Researcher: The binder covers a largely helical surface, rich in proline and aromatic residues, on the magnesium transporter MgtE intracellular domain-containing protein from a Bacilli bacterium.

The target sequence is: MDIKKIIPFLDDESLNLLVDKALEGKISESELVYALPFLSQEHITKVYQAIVEKRITFKIEVLLPFMSEALVEDLYSKVINKETDIIDEAVILPFLKPDKIKSMFINYINKL

The starting 82-residue minibinder is: MEEIIKRLERAIENLLDKVENHKLSLEVLEIFLSIAEDFKEIMEDIIKTVPDGDEYRKELEALEKALEEVIEKFEEAIEKLQ

Computed backbone of the complex, before any changes:
């Protein structure tokens, strides 16, 4: 079955199942990429957590545009604290608000 | 169909927001352009399944035109970085 052709026609229940299978590593990266525009923020959060926890392998840079501000901040915090090495911190910077960058820097420098 | 149209509209709005409201690297812009182009192919396939007189056809064609504009913006952004 060419799953990419049917993704736009899937209802929410079917999309939930697709995400569950992606989290089990049973959906290819190219298939998951096609689904991204149709996923809810809850779906995006689950995929993000699975990538960061190394439960699945997926290029996080492709997920970034669909991530909430909170998830982007979480990713950046994890990268600068060396909790994950899945992405270069410089790639994340354009997705952060300047005030948030300032706040994160101040928090970091005060802990030294 | 209504639900599909809502999802397509959100996807297009998300892509437009990213090209207009964020500074993206060349690598990221090329990835999003590829996604937008694949999305346009999906849109064309969907429109082919809808009869000419269907009430959703005009909405789908408007969304495809909006997506074409998004693709143009990504292409312009990429050109500026080259």
């Amino acid at each position: 079955m060419d799953i990419k052709k049917i993704i736009p026609f899937l209802d929410d229940e079917s999309l939930n199942l697709l995400v569950d299978k992606a989290l089990e590593g049973k959906i290819s990266e190219s298939e998951l990429v096609y689904a991204l525009p149709f996923l809810s923020q809850e779906h995006i959060t689950k995929v993000y957590q699975a990538i960061v926890e190394k439960r699945i392998t997926f290029k996080i840079e492709v997920l970034l545009p669909f991530m909430s501000e909170a998830l982007v901040e979480d990713l950046y915090s994890k990268v600068i604290n060396k909790e994950t090495d899945i992405i270069d911190e410089a790639v994340i910077l354009p997705f952060l608000k300047p005030d948030k960058i300032k706040s994160m820097f101040i928090n970091y420098i005060n802990k030294l | 169909m209504e639900e599909i149209i809502k999802r397509l509209e959100r996807a297009i709005e998300n892509l437009l927001d990213k090209v207009e409201n964020h500074k993206l690297s060349l690598e990221v812009l090329e990835i999003f352009l590829s996604i937008a182009e694949d999305f346009k192919e999906i849109m064309e396939d969907i429109i082919k399944t809808v009869p000419d007189g269907d009430e959703y056809r005009k909405e789908l064609e408007a969304l495809e035109k909006a997506l074409e504009e998004v693709i143009e913006k990504f292409e312009e952004a990429i050109e500026k970085l080259q």

Modeller: Every structure and effect on binding here comes from computation rather than measurement.

Researcher: Call the best binder so far the parent sequence. What does K23E, in the binder's loop, do?

Modeller: The starting binder has no reliable placement, so Lys23's contacts are unknown. The charge reversal is computed to be neutral. Placement stays uncertain, and Lys23 remains.

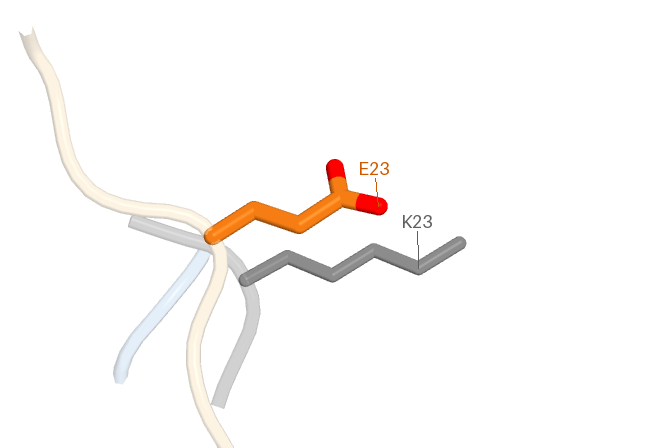
K23E is shown with the old side chain gray and the new one orange; target residues, otherwise blue, are too distant to draw. Each close-up shows one of several predicted models, with close polar atoms joined by dashes; the text counts only contacts that most of the models share.

Researcher: And I4A, in helix 1?

Modeller: Ile4's contacts are likewise unknown. The mutation is predicted to improve binding and is kept. Ala4 rests against target Phe9, perhaps because a smaller side chain lets the helix approach.

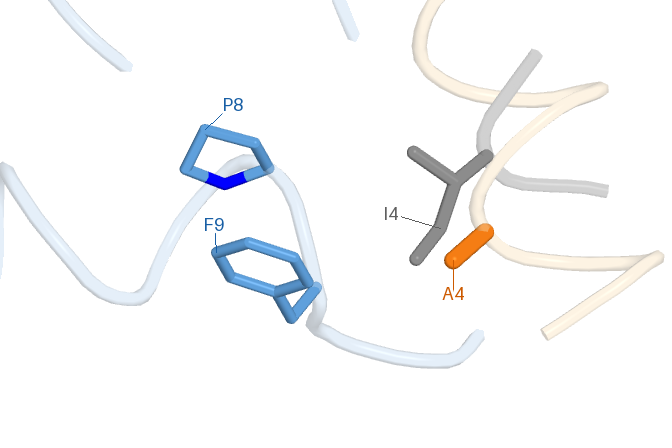
I4A is shown with target Pro8 and Phe9.

Researcher: What about R7K in helix 1 with F39Y in helix 2?

Modeller: Arg7 hydrogen-bonds to the target's Leu10 backbone, touches Leu10 and Asp11, and forms a salt bridge with Asp12; Phe39 touches target Phe38. Predicted binding is essentially unchanged, so neither is kept. Lys7 preserves both polar interactions and meets target Phe38, while Tyr39 adds target Pro37 and a hydrogen bond to Tyr34's backbone. Opposing effects could be cancelling.

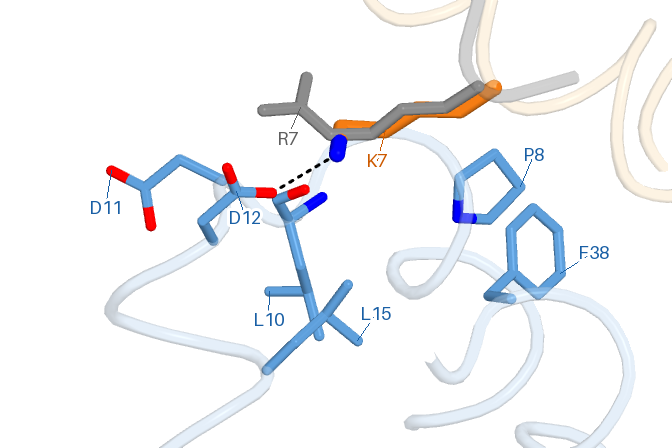
R7K is shown with target Leu10, Asp12 and Phe38.

Researcher: Suppose R7N comes with I46L, in helix 2.

Modeller: Arg7 has those same contacts, and Ile46 touches target Phe9. This candidate is computed to be favorable and becomes the parent sequence. Asn7 gives up the salt bridge but hydrogen-bonds to the backbones of target Pro8 and Leu10; Leu46 still meets Phe9. A short amide may suit that backbone, though neither mutation is isolated.

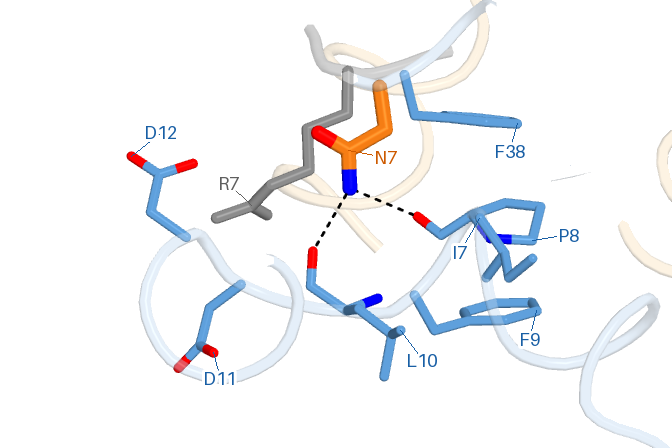
R7N is shown with target Pro8, Leu10 and Phe38.

Researcher: How does F39Y fare alone?

Modeller: Phe39 now lies against target Tyr34 and Phe38. Tyrosine is predicted to boost binding and is carried forward. It retains both, adds target Pro37 and hydrogen-bonds to Tyr34's backbone, so the hydroxyl probably anchors an already useful ring.

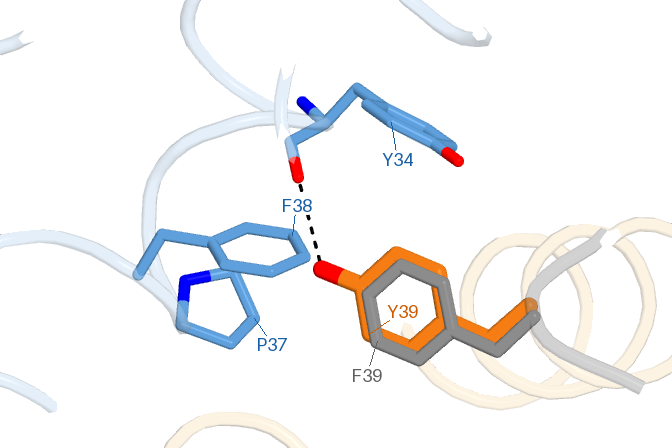
F39Y is shown with target Tyr34, Pro37 and Phe38.

Researcher: What about L8F in helix 1 with H22K in the loop?

Modeller: Leu8 touches target Pro8 and Phe38, and His22 touches target Phe95. Together the mutations are predicted to improve binding greatly, and both stay. The new residues keep those partners, while binder Lys23 gains target Pro94 and binder Phe32 trades target Pro65 for Val33 and Pro37. The ring at position 8 may fill space better, but the credit cannot be divided.

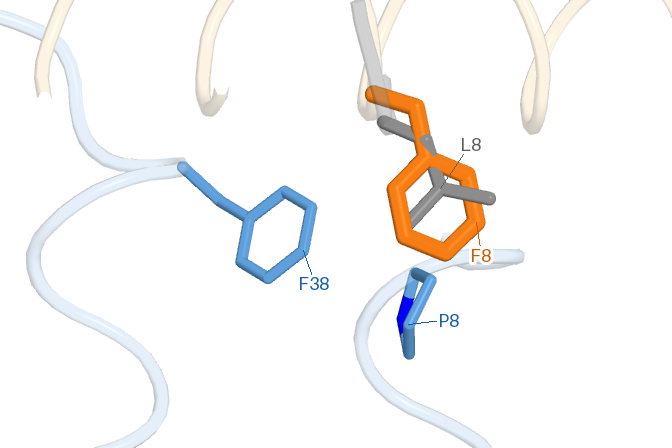
L8F is shown with target Pro8 and Phe38.

Researcher: And E3P with A11P, both in helix 1?

Modeller: Glu3 touches target Asp11, near the like-charged Asp12; Ala11 sits against target Pro37 and Phe38. The pair is computed to be strongly unfavorable. Pro3 has no stable contact, Pro11 only grazes Pro37, and binder Asn7 loses its bond to target Leu10. Proline lacks a backbone amide hydrogen and probably distorts the helix.

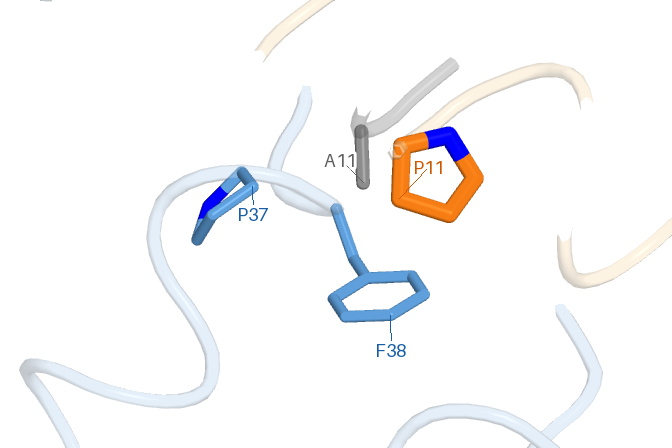
A11P is shown with target Pro37 and Phe38.

Researcher: What happens with F8V plus the loop mutation L24F?

Modeller: Phe8 contacts target Pro8 and Phe38, and Leu24 contacts target Pro65. This candidate is predicted to diminish binding sharply. Phe24 keeps Pro65, but Val8 scarcely reaches its partners and the binder shifts. Valine may be too short, although the loop change could contribute.

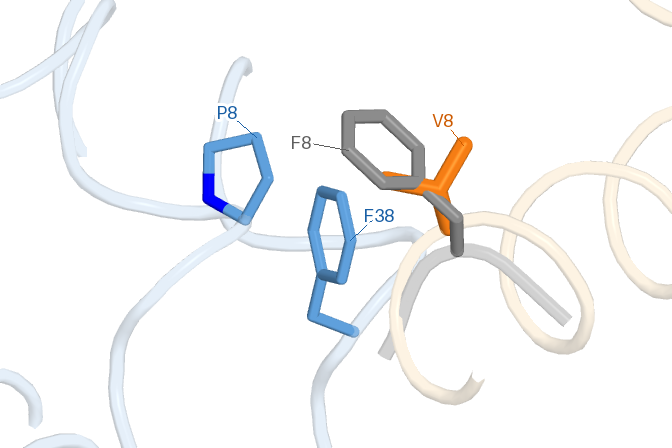
F8V is shown with target Pro8 and Phe38.

Researcher: And K18Y, in helix 1?

Modeller: Lys18 lies along target Pro65 and Phe66. Tyrosine is predicted to impair binding severely. It touches the same residues, so the contacts leave the drop unexplained.

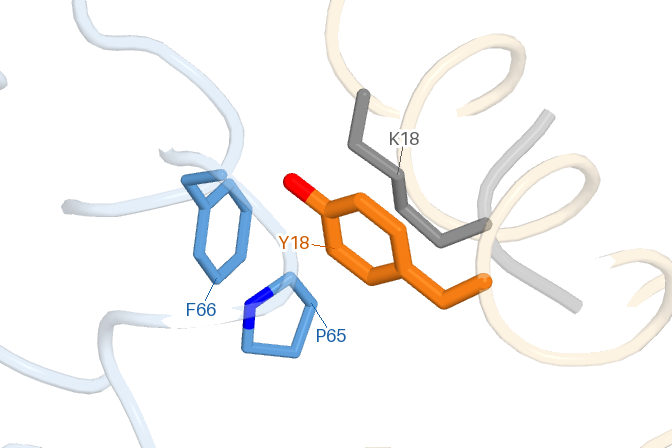
K18Y is shown with target Pro65 and Phe66.

Researcher: What does E3R do?

Modeller: Glu3 touches target Asp11, with Asp12's negative charge nearby. The reversal is computed to be unfavorable. Arg3 reaches target Phe9, Leu10 and Asp11 without forming a salt bridge, and binder Ile42 loses Phe9. Disturbed packing may outweigh any relief of repulsion.

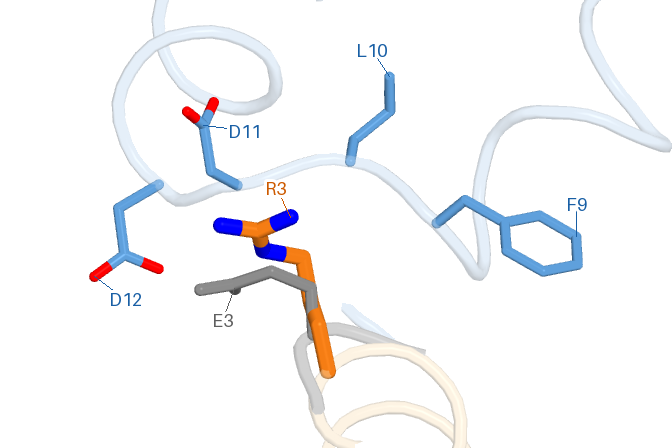
E3R is shown with target Phe9, Leu10, Asp11 and Asp12.

Researcher: And E3R together with R10K, also in helix 1?

Modeller: Glu3 sits as before, and Arg10 hydrogen-bonds to the backbone of target Phe38. The combination is predicted to diminish binding. Arg3 meets target Phe9 and Asp11, binder Ile42 again loses Phe9, and Lys10 merely brushes the target, perhaps lacking the reach for that bond.

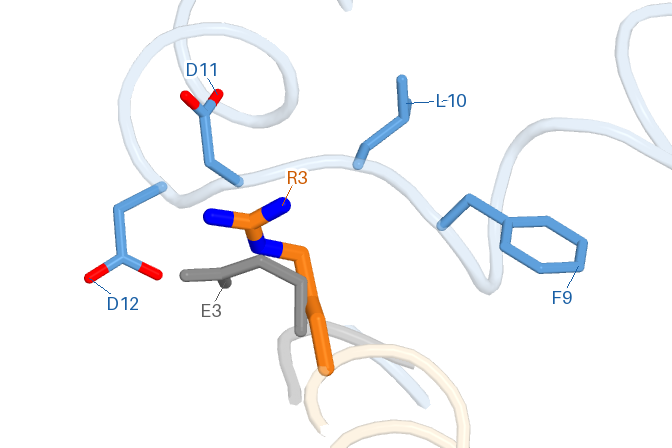
E3R is shown with target Phe9, Asp11 and Asp12.

Researcher: How about L15M, in helix 1?

Modeller: Binder Leu15 rests on target Pro37. Methionine is predicted to impair binding. It keeps that contact, and binder Asp38 gains a hydrogen bond to target Tyr34, but binder Tyr39 loses Pro37. Branched leucine may support the local packing better.

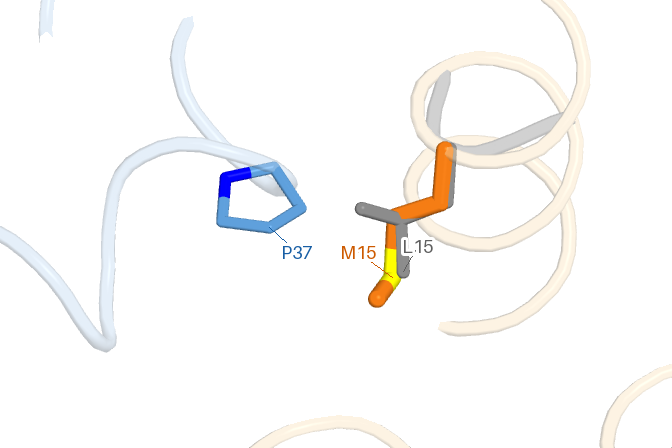
L15M is shown with target Pro37.

Researcher: What of E9D in helix 1 with F32L in helix 2?

Modeller: Glu9 has no lasting target contact, whereas Phe32 spans target Val33, Pro37, Val62 and Phe66. This candidate is computed to be unfavorable. Asp9 also lacks a partner, and Leu32 retains only Phe66. Lost packing or aspartate's weaker helix preference could be responsible.

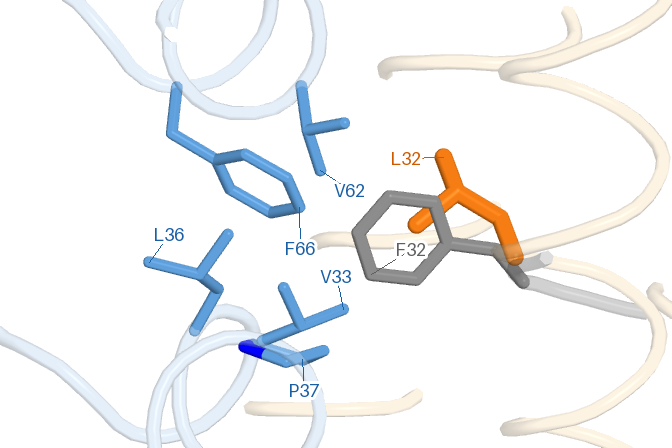
F32L is shown with target Val33, Pro37, Val62 and Phe66.

Researcher: And N14K in helix 1 with I31L in helix 2?

Modeller: Asn14 hydrogen-bonds to the target's Pro37 backbone and touches Pro37 and Phe66; Ile31 skims target Val33 and Val62. These mutations are predicted to impair binding greatly. Leu31 meets both valines, but Lys14 bonds instead to the backbones of target Pro65 and Met67. The binder shifts, losing contacts early in helix 1, possibly to accommodate the longer lysine.

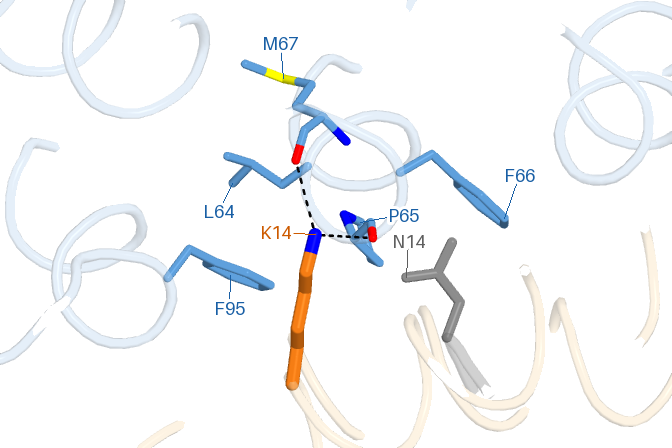
N14K is shown with target Pro65, Met67 and Phe95, the old binder overlaid on the new pose.

Researcher: What about F32K with Y39F?

Modeller: Phe32 covers its hydrophobic patch, and Tyr39 touches target Tyr34, Pro37 and Phe38, bonding to Tyr34's backbone. The pair is predicted to diminish binding. The binder sits differently, with Lys32 on target Pro94 and Phe39 on target Pro65 and Phe66. Adding charge while removing the hydroxyl plausibly undermines the earlier arrangement.

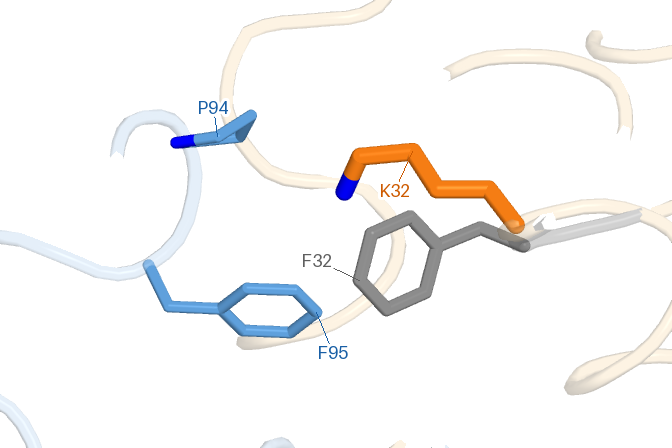
F32K is shown with target Pro94 and Phe95, the old binder overlaid on the new pose.

Researcher: And K23P with F32L?

Modeller: Lys23 touches target Pro94, and Phe32 covers the same patch. This candidate is predicted to boost binding and becomes the parent sequence. Pro23 meets target Pro94 and Phe95, Leu32 keeps only Phe66, and binder Asp38 gains target Lys4 and a hydrogen bond to Tyr34. Proline may favorably stiffen the loop, though neither mutation appears alone.

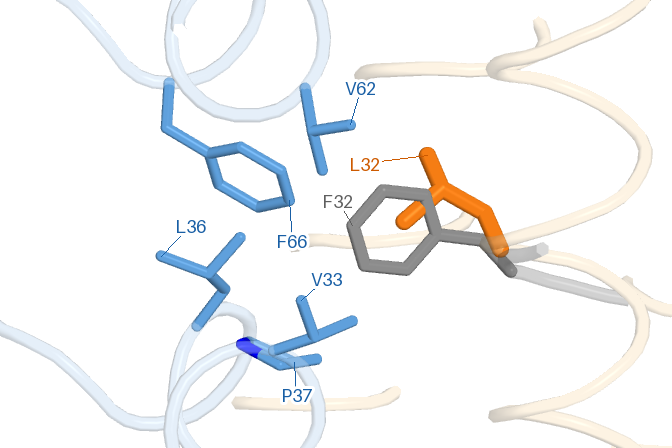
F32L is shown with target Val33, Pro37, Val62 and Phe66.

Researcher: What do A4P and N7S do?

Modeller: Ala4 touches target Phe9, and Asn7 bonds to the backbones of target Pro8 and Leu10. The combination is computed to be unfavorable. Pro4 keeps Phe9, but Ser7 loses the Leu10 bond. Serine may be too short, or proline may strain the helix.

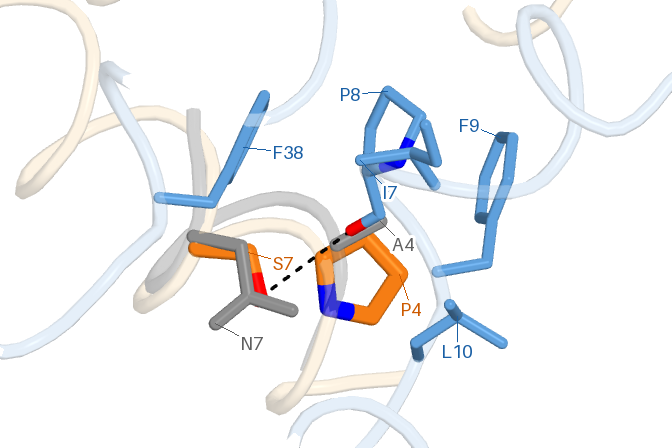
N7S and A4P are shown with target Pro8, Phe9, Leu10 and Phe38.

Researcher: And E3D with L15Y?

Modeller: Glu3 touches target Asp11 near Asp12, and binder Leu15 touches target Pro37. These mutations are predicted to diminish binding substantially. Asp3 keeps Asp11 and Tyr15 keeps Pro37, while contacts elsewhere are both gained and lost. Tyrosine might crowd the site, but the contacts give no clear explanation.

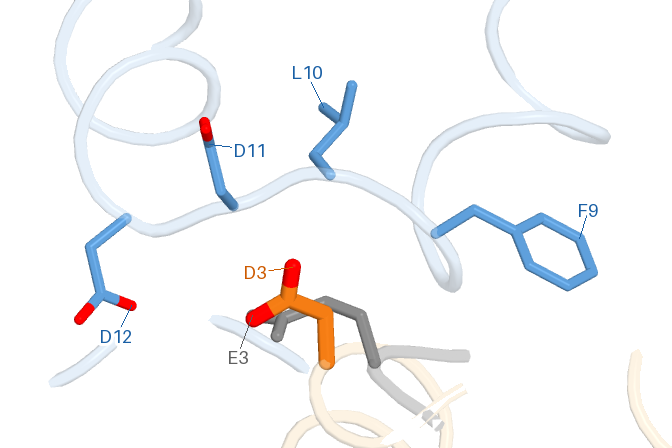
E3D is shown with target Asp11 and Asp12.

Researcher: Which candidate is best overall?

Modeller: The one carrying I4A, R7N, L8F, H22K, K23P, F32L, F39Y and I46L. Together they are predicted to improve binding greatly over the start, with a confidently modelled interface.

Its sequence is: MEEAIKNFERAIENLLDKVENKPLSLEVLEILLSIAEDYKEIMEDLIKTVPDGDEYRKELEALEKALEEVIEKFEEAIEKLQ

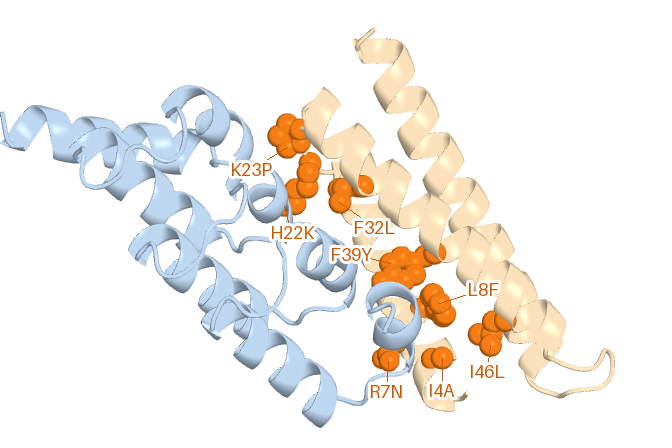
The final complex is shown with the target pale blue, the binder pale orange and mutated side chains as orange spheres.

Researcher: What does this target want from a binder?

Modeller: The predictions favor close packing on its prolines and aromatic rings, secured by hydrogen bonds to its backbone. In helix 1, that means small Ala4 against target Phe9, small Ala11 and branched Leu15 against target Pro37, aromatic Phe8 against target Pro8, and Lys18 along target Pro65 and Phe66. The short amides of binder Asn7 and Asn14 supply backbone bonds.

In the loop, Pro23 meets target Pro94 and Phe95. Helix 2 offers aliphatic side chains at positions 31, 32, 35, 42 and 46, Asp38 bonded to target Tyr34, and Tyr39, which combines ring packing with bonds to the backbones of target Lys4 and Tyr34.

The predictions disfavor arginine at binder position 3, methionine at 15 and tyrosine at 18. With less certainty, because these come from paired mutations, they also argue against prolines in helix 1, smaller residues at 7 and 8, and lysine at 14 or 32.